How can an antibody grip a surface where greasy side chains lie among charged ones? The target, a DUF4333 domain-containing protein from Corynebacterium, poses this problem: covering nonpolar groups pays, but burying a charge without a partner is costly. All structures and binding effects here come from computer prediction, not laboratory measurement.

Target: MRRRLMPAVLAGTLLVSGLSGCSLFGSSVSQDEVEDIISDKVGEAEDVRCKGDLEGEEDAKQTCAIQREDGDWLEFDIVVTKVDGDTVEFEPEDEQTPLDGEPDY

Starting antibody Fv: VH: QVQLVQSGAEVKKPGASVKVSCKASGYTLLFYAIHWVRQAPGQGLEWMGWIMMFKGKTNYTQMFQGRVTMTRDTSISTAYMEVSRLRSDDTAVYYCARNRLIGFGHIRLDVWGKGTTVTVSS VL: QSALTQPPSASGSPGQSVTISCTGTSSDFGDYDYVSWYQQHPGKAPKLMIYEASKRASGVPDRFSGSKSGNTASLTVSGLQAEDEADYYCSSFPDDYTLVFGGGTKLTVL

Folding the sequences together gives this model.
């Protein structure tokens, strides 16, 4: 039986996805890819939703929400801290805001 | 300032347990792992394992499997490490250190607690 | 249990340079071929100096530099000062779940 290696650790290094035919100068990270990275890095969250794609530009921001095991949701912003070729690095900001139920995005 | 504040020194007898706490001062640890590293007198650093603060997922080095339990309470930004069935060779300084899970750097322990001295003697 | 080999000691005079090595196998460095360096003064917690082999942590003077060639990582301290006298540990990530430290090097400033 083959086991897929799942890193428990540690880098939010992202490849720029899916845009090779459309723009030579732009890059962004898809919403789905950002959501998957966040979920993997915290130890497989119940659910992660982001409002949209993350622009591949330093200081670009996106709003996301993460569901805890008890079903509650927390909203937080992520910010791009580094763009290095086709790799975008981002971090969550320190402030999290409890949501009253499921995010509307 | 960004700090990890650890609980005070402990003196234990062989066979007892010890639980050390590690609290973020002035911020949350939600998107961090906390690593635990010990250092016996006159010796080098020994990695024990980590806990991911959001979901409580853990990984322990094989040497400590079955004797160590790492837990956390996210509401007070605190991680805990407990060692059971203590032996005299568990005498060491126990450090906690944080690792940002989302962002850059594989294995970057950028903030360390000051250490908790655990002495195990009869 | 240290997979990474460091010399037990190193020394230099004030104003000179010293280089501390950290050697392992490719599996000791894992899939991520990176290393970090930590400085520890007596009675103090370790402090991150270098990460990803060559990047300085915030607030670390530029006289500290790191490099890696093959299976040997190096920490170079130039312009030695008395406060550089400390123990230095390298570390690596041999798989996705574990961290290891080198055995440590005591740096003495003569």
């Amino acid at each position: 039986m083959r086991r897929r290696l799942m890193p428990a650790v540690l880098a939010g290094t992202l490849l720029v996805s899916g845009l090779s035919g459309c723009s030579l100068f732009g890059s962004s990270v898809s919403q789905d890819e950002v959501e998957d990275i966040i979920s993997d890095k915290v130890g497989e969250a119940e659910d992660v939703r982001c409002k949209g794609d993350l622009e591949g530009e330093e200081d670009a921001k996106q709003t996301c929400a993460i569901q805890r095991e008890d079903g509650d949701w927390l909203e937080f912003d992520i910010v791009v801290t580094k763009v290095d070729g086709d790799t975008v690095e981002f971090e969550p900001e320190d402030e999290q805001t409890p949501l009253d139920g499921e995010p509307d995005y | 300032q960004v700090q990890l504040v650890q609980s005070g020194a402990e003196v234990k007898k062989p066979g007892a347990s010890v639980k050390v706490s590690c609290k973020a001062s002035g911020y949350t640890l939600l998107f961090y792992a906390i690593h635990w590293v010990r250092q016996a007198p006159g010796q080098g650093l020994e990695w024990m394992g980590w806990i991911m603060m959001f979901k409580g997922k853990t990984n322990y080095t094989q040497m400590f499997q079955g004797r160590v339990t790492m837990t956390r309470d996210t509401s007070i930004s605190t991680a805990y490490m407990e060692v059971s069935r203590l032996r005299s060779d568990d005498t060491a300084v126990y450090y906690c250190a944080r690792n940002r899970l989302i962002g850059f750097g594989h294995i970057r322990l950028d903030v360390w607690g000051k250490g908790t001295t655990v002495t195990v003697s009869s | 249990q240290s997979a990474l080999t460091q010399p037990p000691s190193a020394s230099g005079s004030p104003g000179q340079s010293v280089t501390i090595s950290c050697t392992g196998t490719s599996s000791d460095f894992g899939d991520y071929d990176y290393v970090s360096w930590y400085q520890q003064h007596p009675g103090k917690a370790p402090k991150l100096m270098i990460y990803e082999a060559s990047k300085r942590a915030s607030g670390v003077p530029d006289r500290f530099s790191g490099s890696k060639s093959g299976n040997t990582a190096s920490l170079t301290v130039s312009g030695l000062q008395a406060e550089d006298e400390a123990d230095y540990y390298c570390s690596s990530f041999p798989d996705d779940y574990t961290l290891v430290f080198g055995g440590g090097t005591k740096l003495t400033v003569l």

Numbering is sequential along each chain. Initially, heavy-chain F31, F54 and I102 cover a patch including target I38, V42, I66, F76 and P92, while heavy-chain K55 and R100 pair with target E46 and E91. Each trial alters the working design, the best so far.

## Trial 1: Both third loops

If G to S at heavy-chain position 103, F to W at light-chain 93 and D to G at light-chain 95 were the only differences, would predicted binding remain the same?

Result: No, it would increase. The glycine grazes target A11, G12, F90 and E91; the serine brushes K41 and E91 as the antibody repositions. Neither light-chain position makes steady contact, so the gain has no clear explanation. All three changes enter the working design.

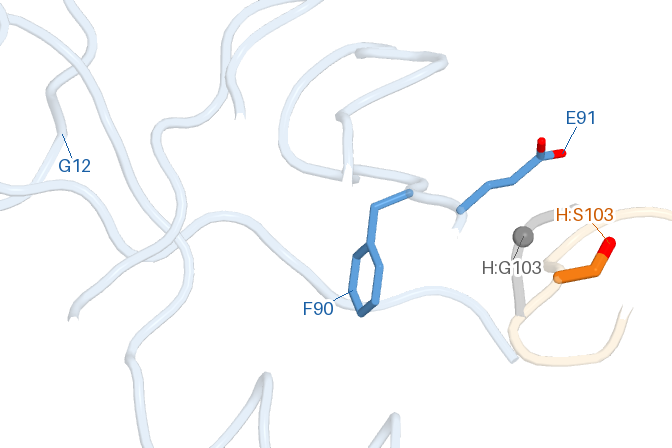
G to S at heavy-chain 103, with the old side chain gray, the new orange, and target G12, F90 and E91 blue. Dashes in these pictures mark polar contacts in a single prediction; the text counts only contacts that most of the models share.

## Trial 2: Heavy-chain 30, 102, 104

With heavy-chain L to R at position 30, I to W at 102 and F to M at 104, is predicted binding worse than the working design's?

Result: Yes, far worse. Heavy-chain F104 lies against target I37, K41, E89 and F90, whereas methionine keeps only K41. Tryptophan trades target V42 for E91, and arginine hydrogen-bonds to target Q96 but approaches the like-charged R68. Lost packing and repulsion may both contribute.

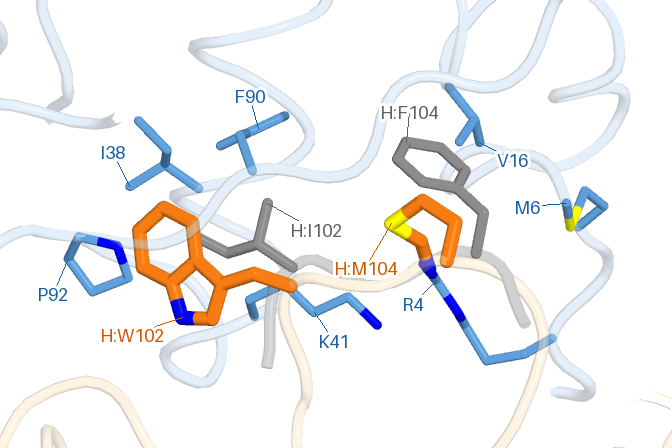
Heavy-chain I to W at 102 and F to M at 104, overlaid on the new pose, with target I38, K41 and F90.

## Trial 3: Heavy-chain 101, 102, 103

How do heavy-chain L to Y at position 101, I to Q at 102 and S to K at 103 alter the modelled interaction?

Result: It is greatly diminished, and no reliable binding arrangement emerges. Heavy-chain I102 nestles among target I38, K41, V42, F90 and P92. A polar amide plausibly suits this mostly greasy hollow poorly, though the neighboring changes may share the blame.

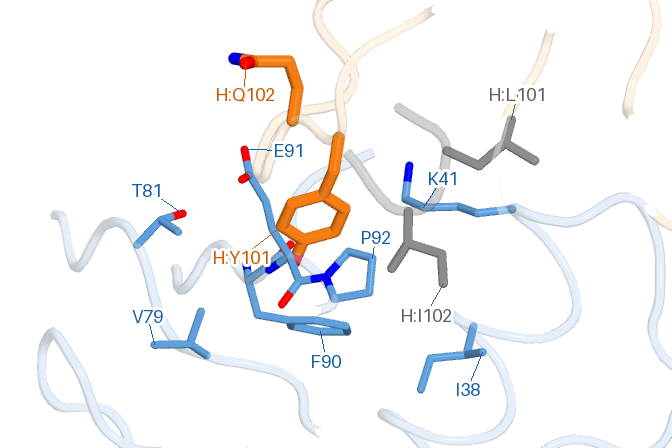
Heavy-chain I to Q at 102 and L to Y at 101, on the earlier pose, with target I38, F90 and P92.

## Trial 4: Heavy-chain 31, 102, 103

Would heavy-chain F to S at position 31, I to E at 102 and S to I at 103 make predicted binding weaker or stronger?

Result: Much weaker, most likely. The variant cannot be placed with confidence. Serine is probably too small to replace a ring covering target V42, I66, F76, P92 and Q96, and glutamate brings charge to the isoleucine's hollow.

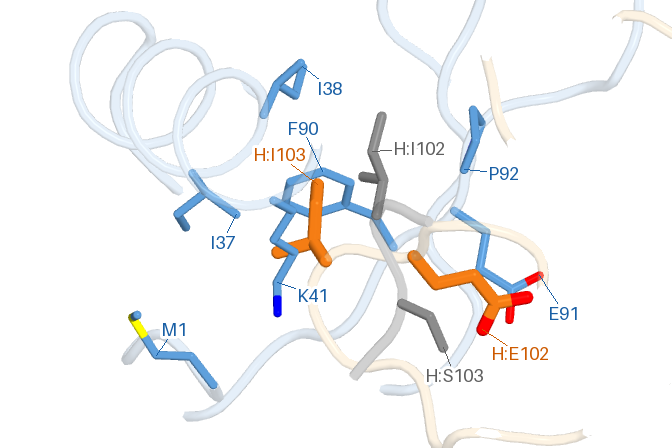
Heavy-chain S to I at 103 and I to E at 102, on the earlier pose, with target I38, K41 and F90.

## Trial 5: Heavy-chain 101, 103, 108

What, in a phrase, is the predicted binding consequence of heavy-chain L to H at position 101, S to R at 103 and R to G at 108?

Result: Steep decline. Glycine forfeits the salt bridge to target E91, and histidine loses leucine's light touch on target K41, V42 and P92. The new arginine rests against K41, perhaps uneasily given their matching charges, and the antibody shifts.

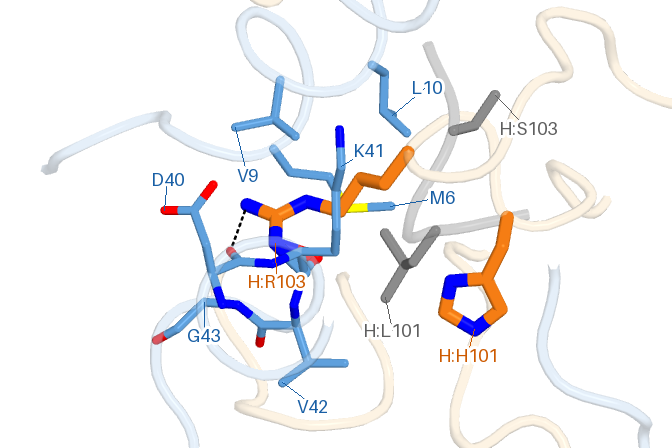
Heavy-chain S to R at 103 and L to H at 101, overlaid on the new pose, with target D40, K41 and V42.

## Trial 6: Heavy-chain 52, 102

If heavy-chain M to R at position 52 and I to P at 102 were the only differences, would predicted binding hold steady?

Result: No, it would fall sharply. Arginine, like methionine, only skims the target around V42. Proline keeps target K41 but loses I38, V42, F90 and P92, suggesting that being nonpolar is not enough: reach and backbone shape may matter too.

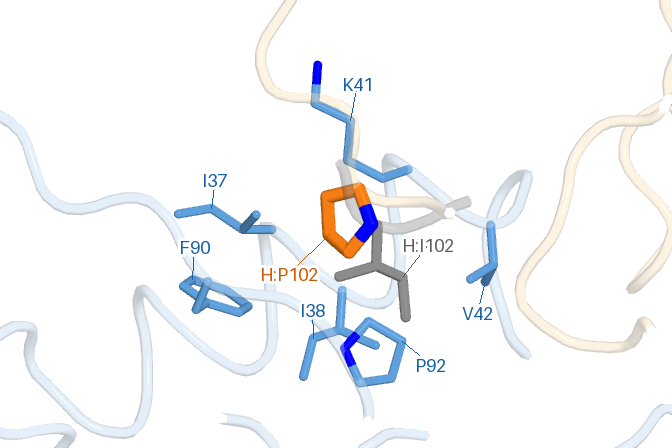
Heavy-chain I to P at 102, with target I38, K41, V42, F90 and P92.

## Trial 7: Heavy-chain 28, 101, 103

With heavy-chain T to S at position 28, L to A at 101 and S to K at 103, is the variant expected to bind worse?

Result: Yes, much worse. Serine preserves the hydrogen bond to target Q96. Alanine only grazes target K41, and lysine meets target A11. In the altered pose, heavy-chain F31 leaves target I66 and heavy-chain Y32 loses its bond to target D94, so the harm may be indirect.

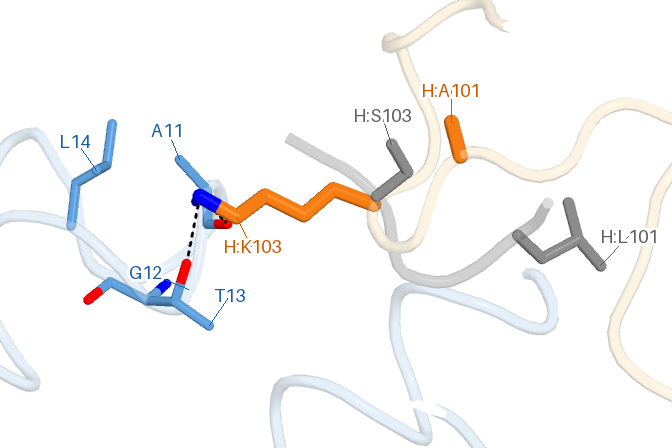
Heavy-chain S to K at 103 and L to A at 101, overlaid on the new pose, with target A11 and G12.

## Trial 8: Heavy-chain 52, light-chain 34

How do M to N at heavy-chain position 52 and Y to S at light-chain 34 alter the modelled interaction?

Result: It is enhanced. Methionine merely brushes target K41, V42 and G43, whereas asparagine hydrogen-bonds to the V42 backbone. That may outweigh the lost salt bridge between heavy-chain K55 and target E46. Light-chain 34 makes no steady contact, but an indirect role remains possible. Both changes are kept.

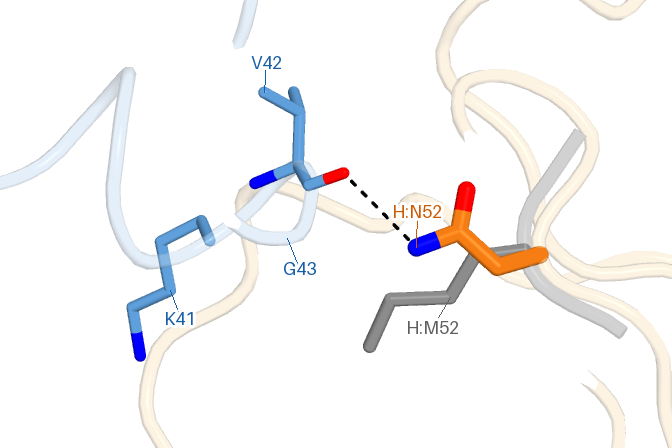
Heavy-chain M to N at 52, with target K41, V42 and G43.

## Trial 9: Heavy-chain 32, 54

Would heavy-chain Y to T at position 32 and F to Y at 54 weaken or strengthen predicted binding?

Result: Weaken it, most likely. Threonine loses the hydrogen bond to target D94. The new tyrosine retains packing on target V42, A45 and I66, gives up R68, and bonds to the backbone of E46 and Q67. Salt bridges rearrange as the antibody moves, and the new polar contacts apparently fail to cover the losses.

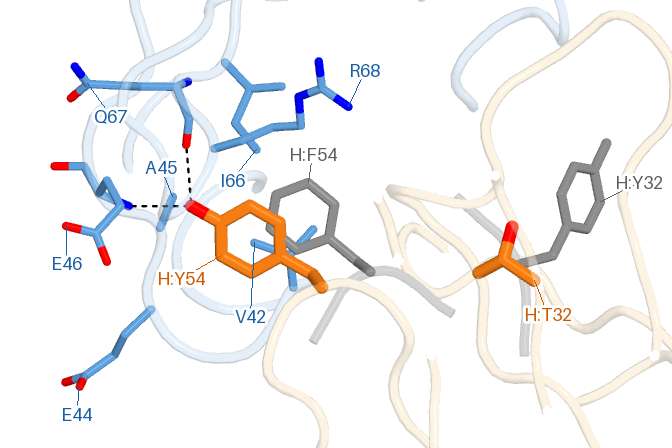
Heavy-chain F to Y at 54 and Y to T at 32, with target E46, I66, Q67 and R68.

## Trial 10: Heavy-chain 53, 100, light-chain 33

What is the predicted binding consequence of M to I at heavy-chain position 53, R to L at heavy-chain 100 and D to A at light-chain 33?

Result: Improvement. Arginine forms salt bridges with target E91 and D94 and bonds to the P92 backbone; leucine simply packs against E91 and P92. Leucine is cheaper to strip of water, which may help, while heavy-chain R108 still pairs with E91. The other two positions lack steady contacts, yet could contribute indirectly. All three changes carry forward.

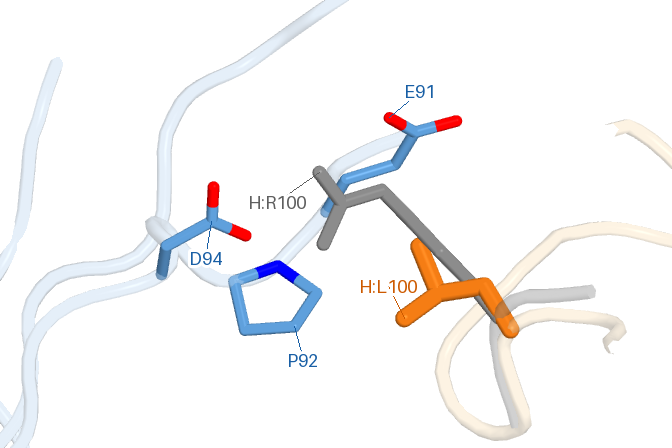
Heavy-chain R to L at 100, with target E91, P92 and D94.

## Trial 11: Heavy-chain 54, 101, 102

With heavy-chain F to M at position 54, L to Y at 101 and I to T at 102, would predicted binding stay the same?

Result: No, it would drop steeply, leaving no dependable pose. Flexible methionine may not reproduce the ring's fit against target V42, A45, I66 and R68, and threonine offers target F90 and P92 less nonpolar surface than isoleucine.

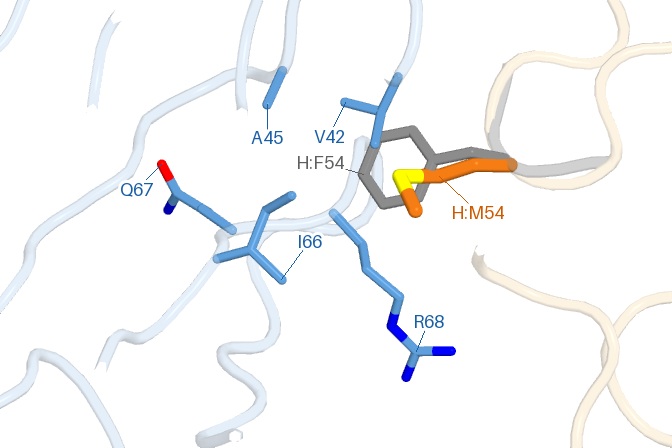
Heavy-chain F to M at 54, on the earlier pose, with target V42, A45, I66 and R68.

## Trial 12: Heavy-chain 101, 104

With heavy-chain L to D at position 101 and F to Q at 104, is modelled binding worse?

Result: Yes, by a wide margin. Glutamine abandons the ring's contacts with target I37, K41, E89 and F90, only skimming M6 and V88. Aspartate grazes target K41 without a salt bridge. Heavy-chain I102 also loses F90, suggesting that these loop residues seat together.

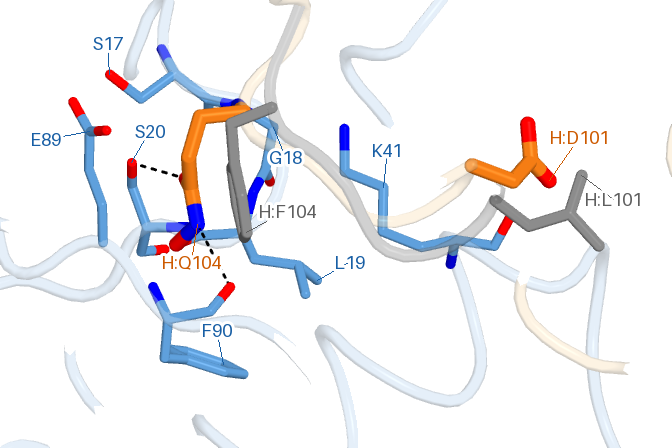
Heavy-chain F to Q at 104 and L to D at 101, with target K41, E89 and F90.

## Trial 13: Heavy-chain 101, 102, light-chain 93

How do L to A at heavy-chain position 101, I to P at heavy-chain 102 and W to F at light-chain 93 alter the predicted interaction?

Result: It is severely diminished, with the antibody's placement uncertain. As in trial 6, proline may be unable to span target V42, F90 and P92. The effects of shortening the leucine and restoring the light-chain phenylalanine cannot be separated from this.

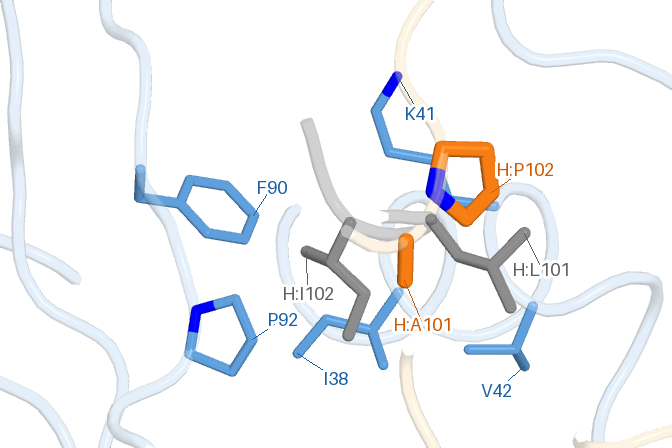
Heavy-chain I to P at 102 and L to A at 101, on the earlier pose, with target V42, F90 and P92.

## Trial 14: Heavy-chain 54, 103, 108

Would heavy-chain F to Y at position 54, S to N at 103 and R to W at 108 make predicted binding weaker or stronger?

Result: Far weaker, most likely. No trustworthy complex emerges. Tryptophan cannot replace the salt bridge to target E91, and asparagine may disturb the backbone hydrogen bond that heavy-chain S103 now makes with target K41. Tyrosine's share is unclear.

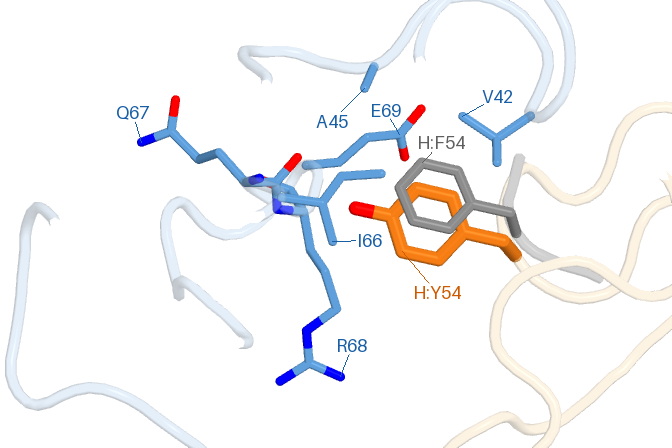
Heavy-chain F to Y at 54, on the earlier pose, with target V42, I66, Q67 and R68.

## Trial 15: Heavy-chain 30, 31, 103

What, briefly, is the predicted binding consequence of heavy-chain L to R at position 30, F to M at 31 and S to E at 103?

Result: Major decline. The model finds no convincing placement. Methionine removes the ring lying on target I66, F76, P92 and Q96, arginine may again repel target R68, and glutamate adds charge near target K41 without any evident rescue.

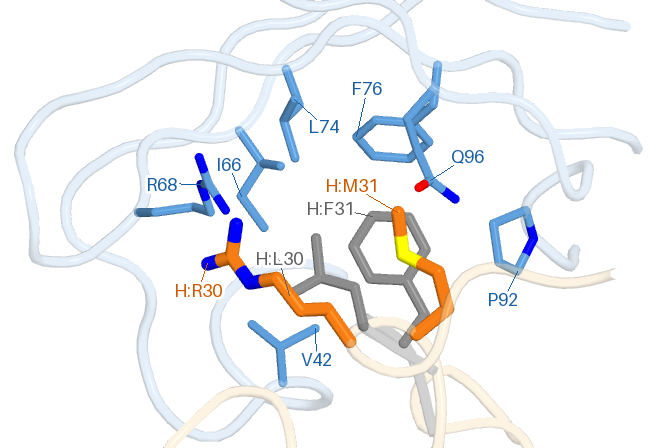
Heavy-chain F to M at 31 and L to R at 30, on the earlier pose, with target I66, R68 and F76.

## What the target wants

The best design combines the changes from trials 1, 8 and 10. It is predicted to bind far better than the start, with a confidently modelled interface.

Final design: VH: QVQLVQSGAEVKKPGASVKVSCKASGYTLLFYAIHWVRQAPGQGLEWMGWINIFKGKTNYTQMFQGRVTMTRDTSISTAYMEVSRLRSDDTAVYYCARNLLISFGHIRLDVWGKGTTVTVSS VL: QSALTQPPSASGSPGQSVTISCTGTSSDFGDYASVSWYQQHPGKAPKLMIYEASKRASGVPDRFSGSKSGNTASLTVSGLQAEDEADYYCSSWPGDYTLVFGGGTKLTVL

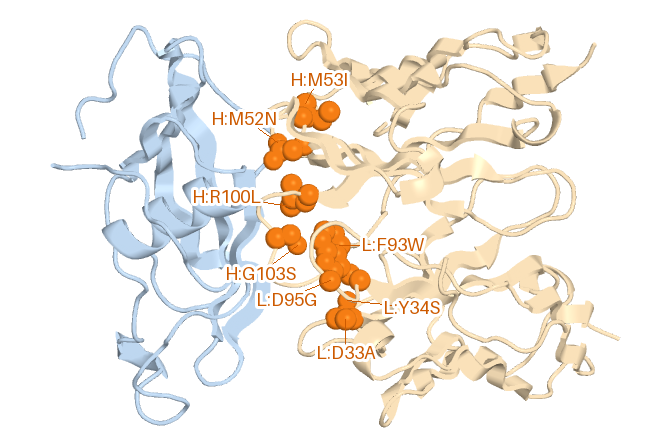
The final complex, with the target pale blue, the binder pale orange and changed side chains as orange spheres.

Because every trial bundles changes, single-position preferences are inferences. The predictions favor a nonpolar heavy-chain core: F31 over target I66 and F76, F54 over target V42 and A45, I102 against target F90 and P92, and F104 against target I37 and F90. Leucine suits heavy-chain 100, and heavy-chain L101 appears worth keeping despite its slight contact.

Around this core, they favor well-placed polar groups: heavy-chain T28 to target Q96, heavy-chain N52 to the target V42 backbone, and a small serine at heavy-chain 103, whose backbone bonds to target K41. Heavy-chain K55 and R108 pair with target E69 and E91. The light chain offers little direct contact.

The predictions disfavor replacing the core phenylalanines, putting polar residues, proline or tryptophan at heavy-chain 102, enlarging heavy-chain 103, removing heavy-chain R108, and placing arginine at heavy-chain 30 beside target R68.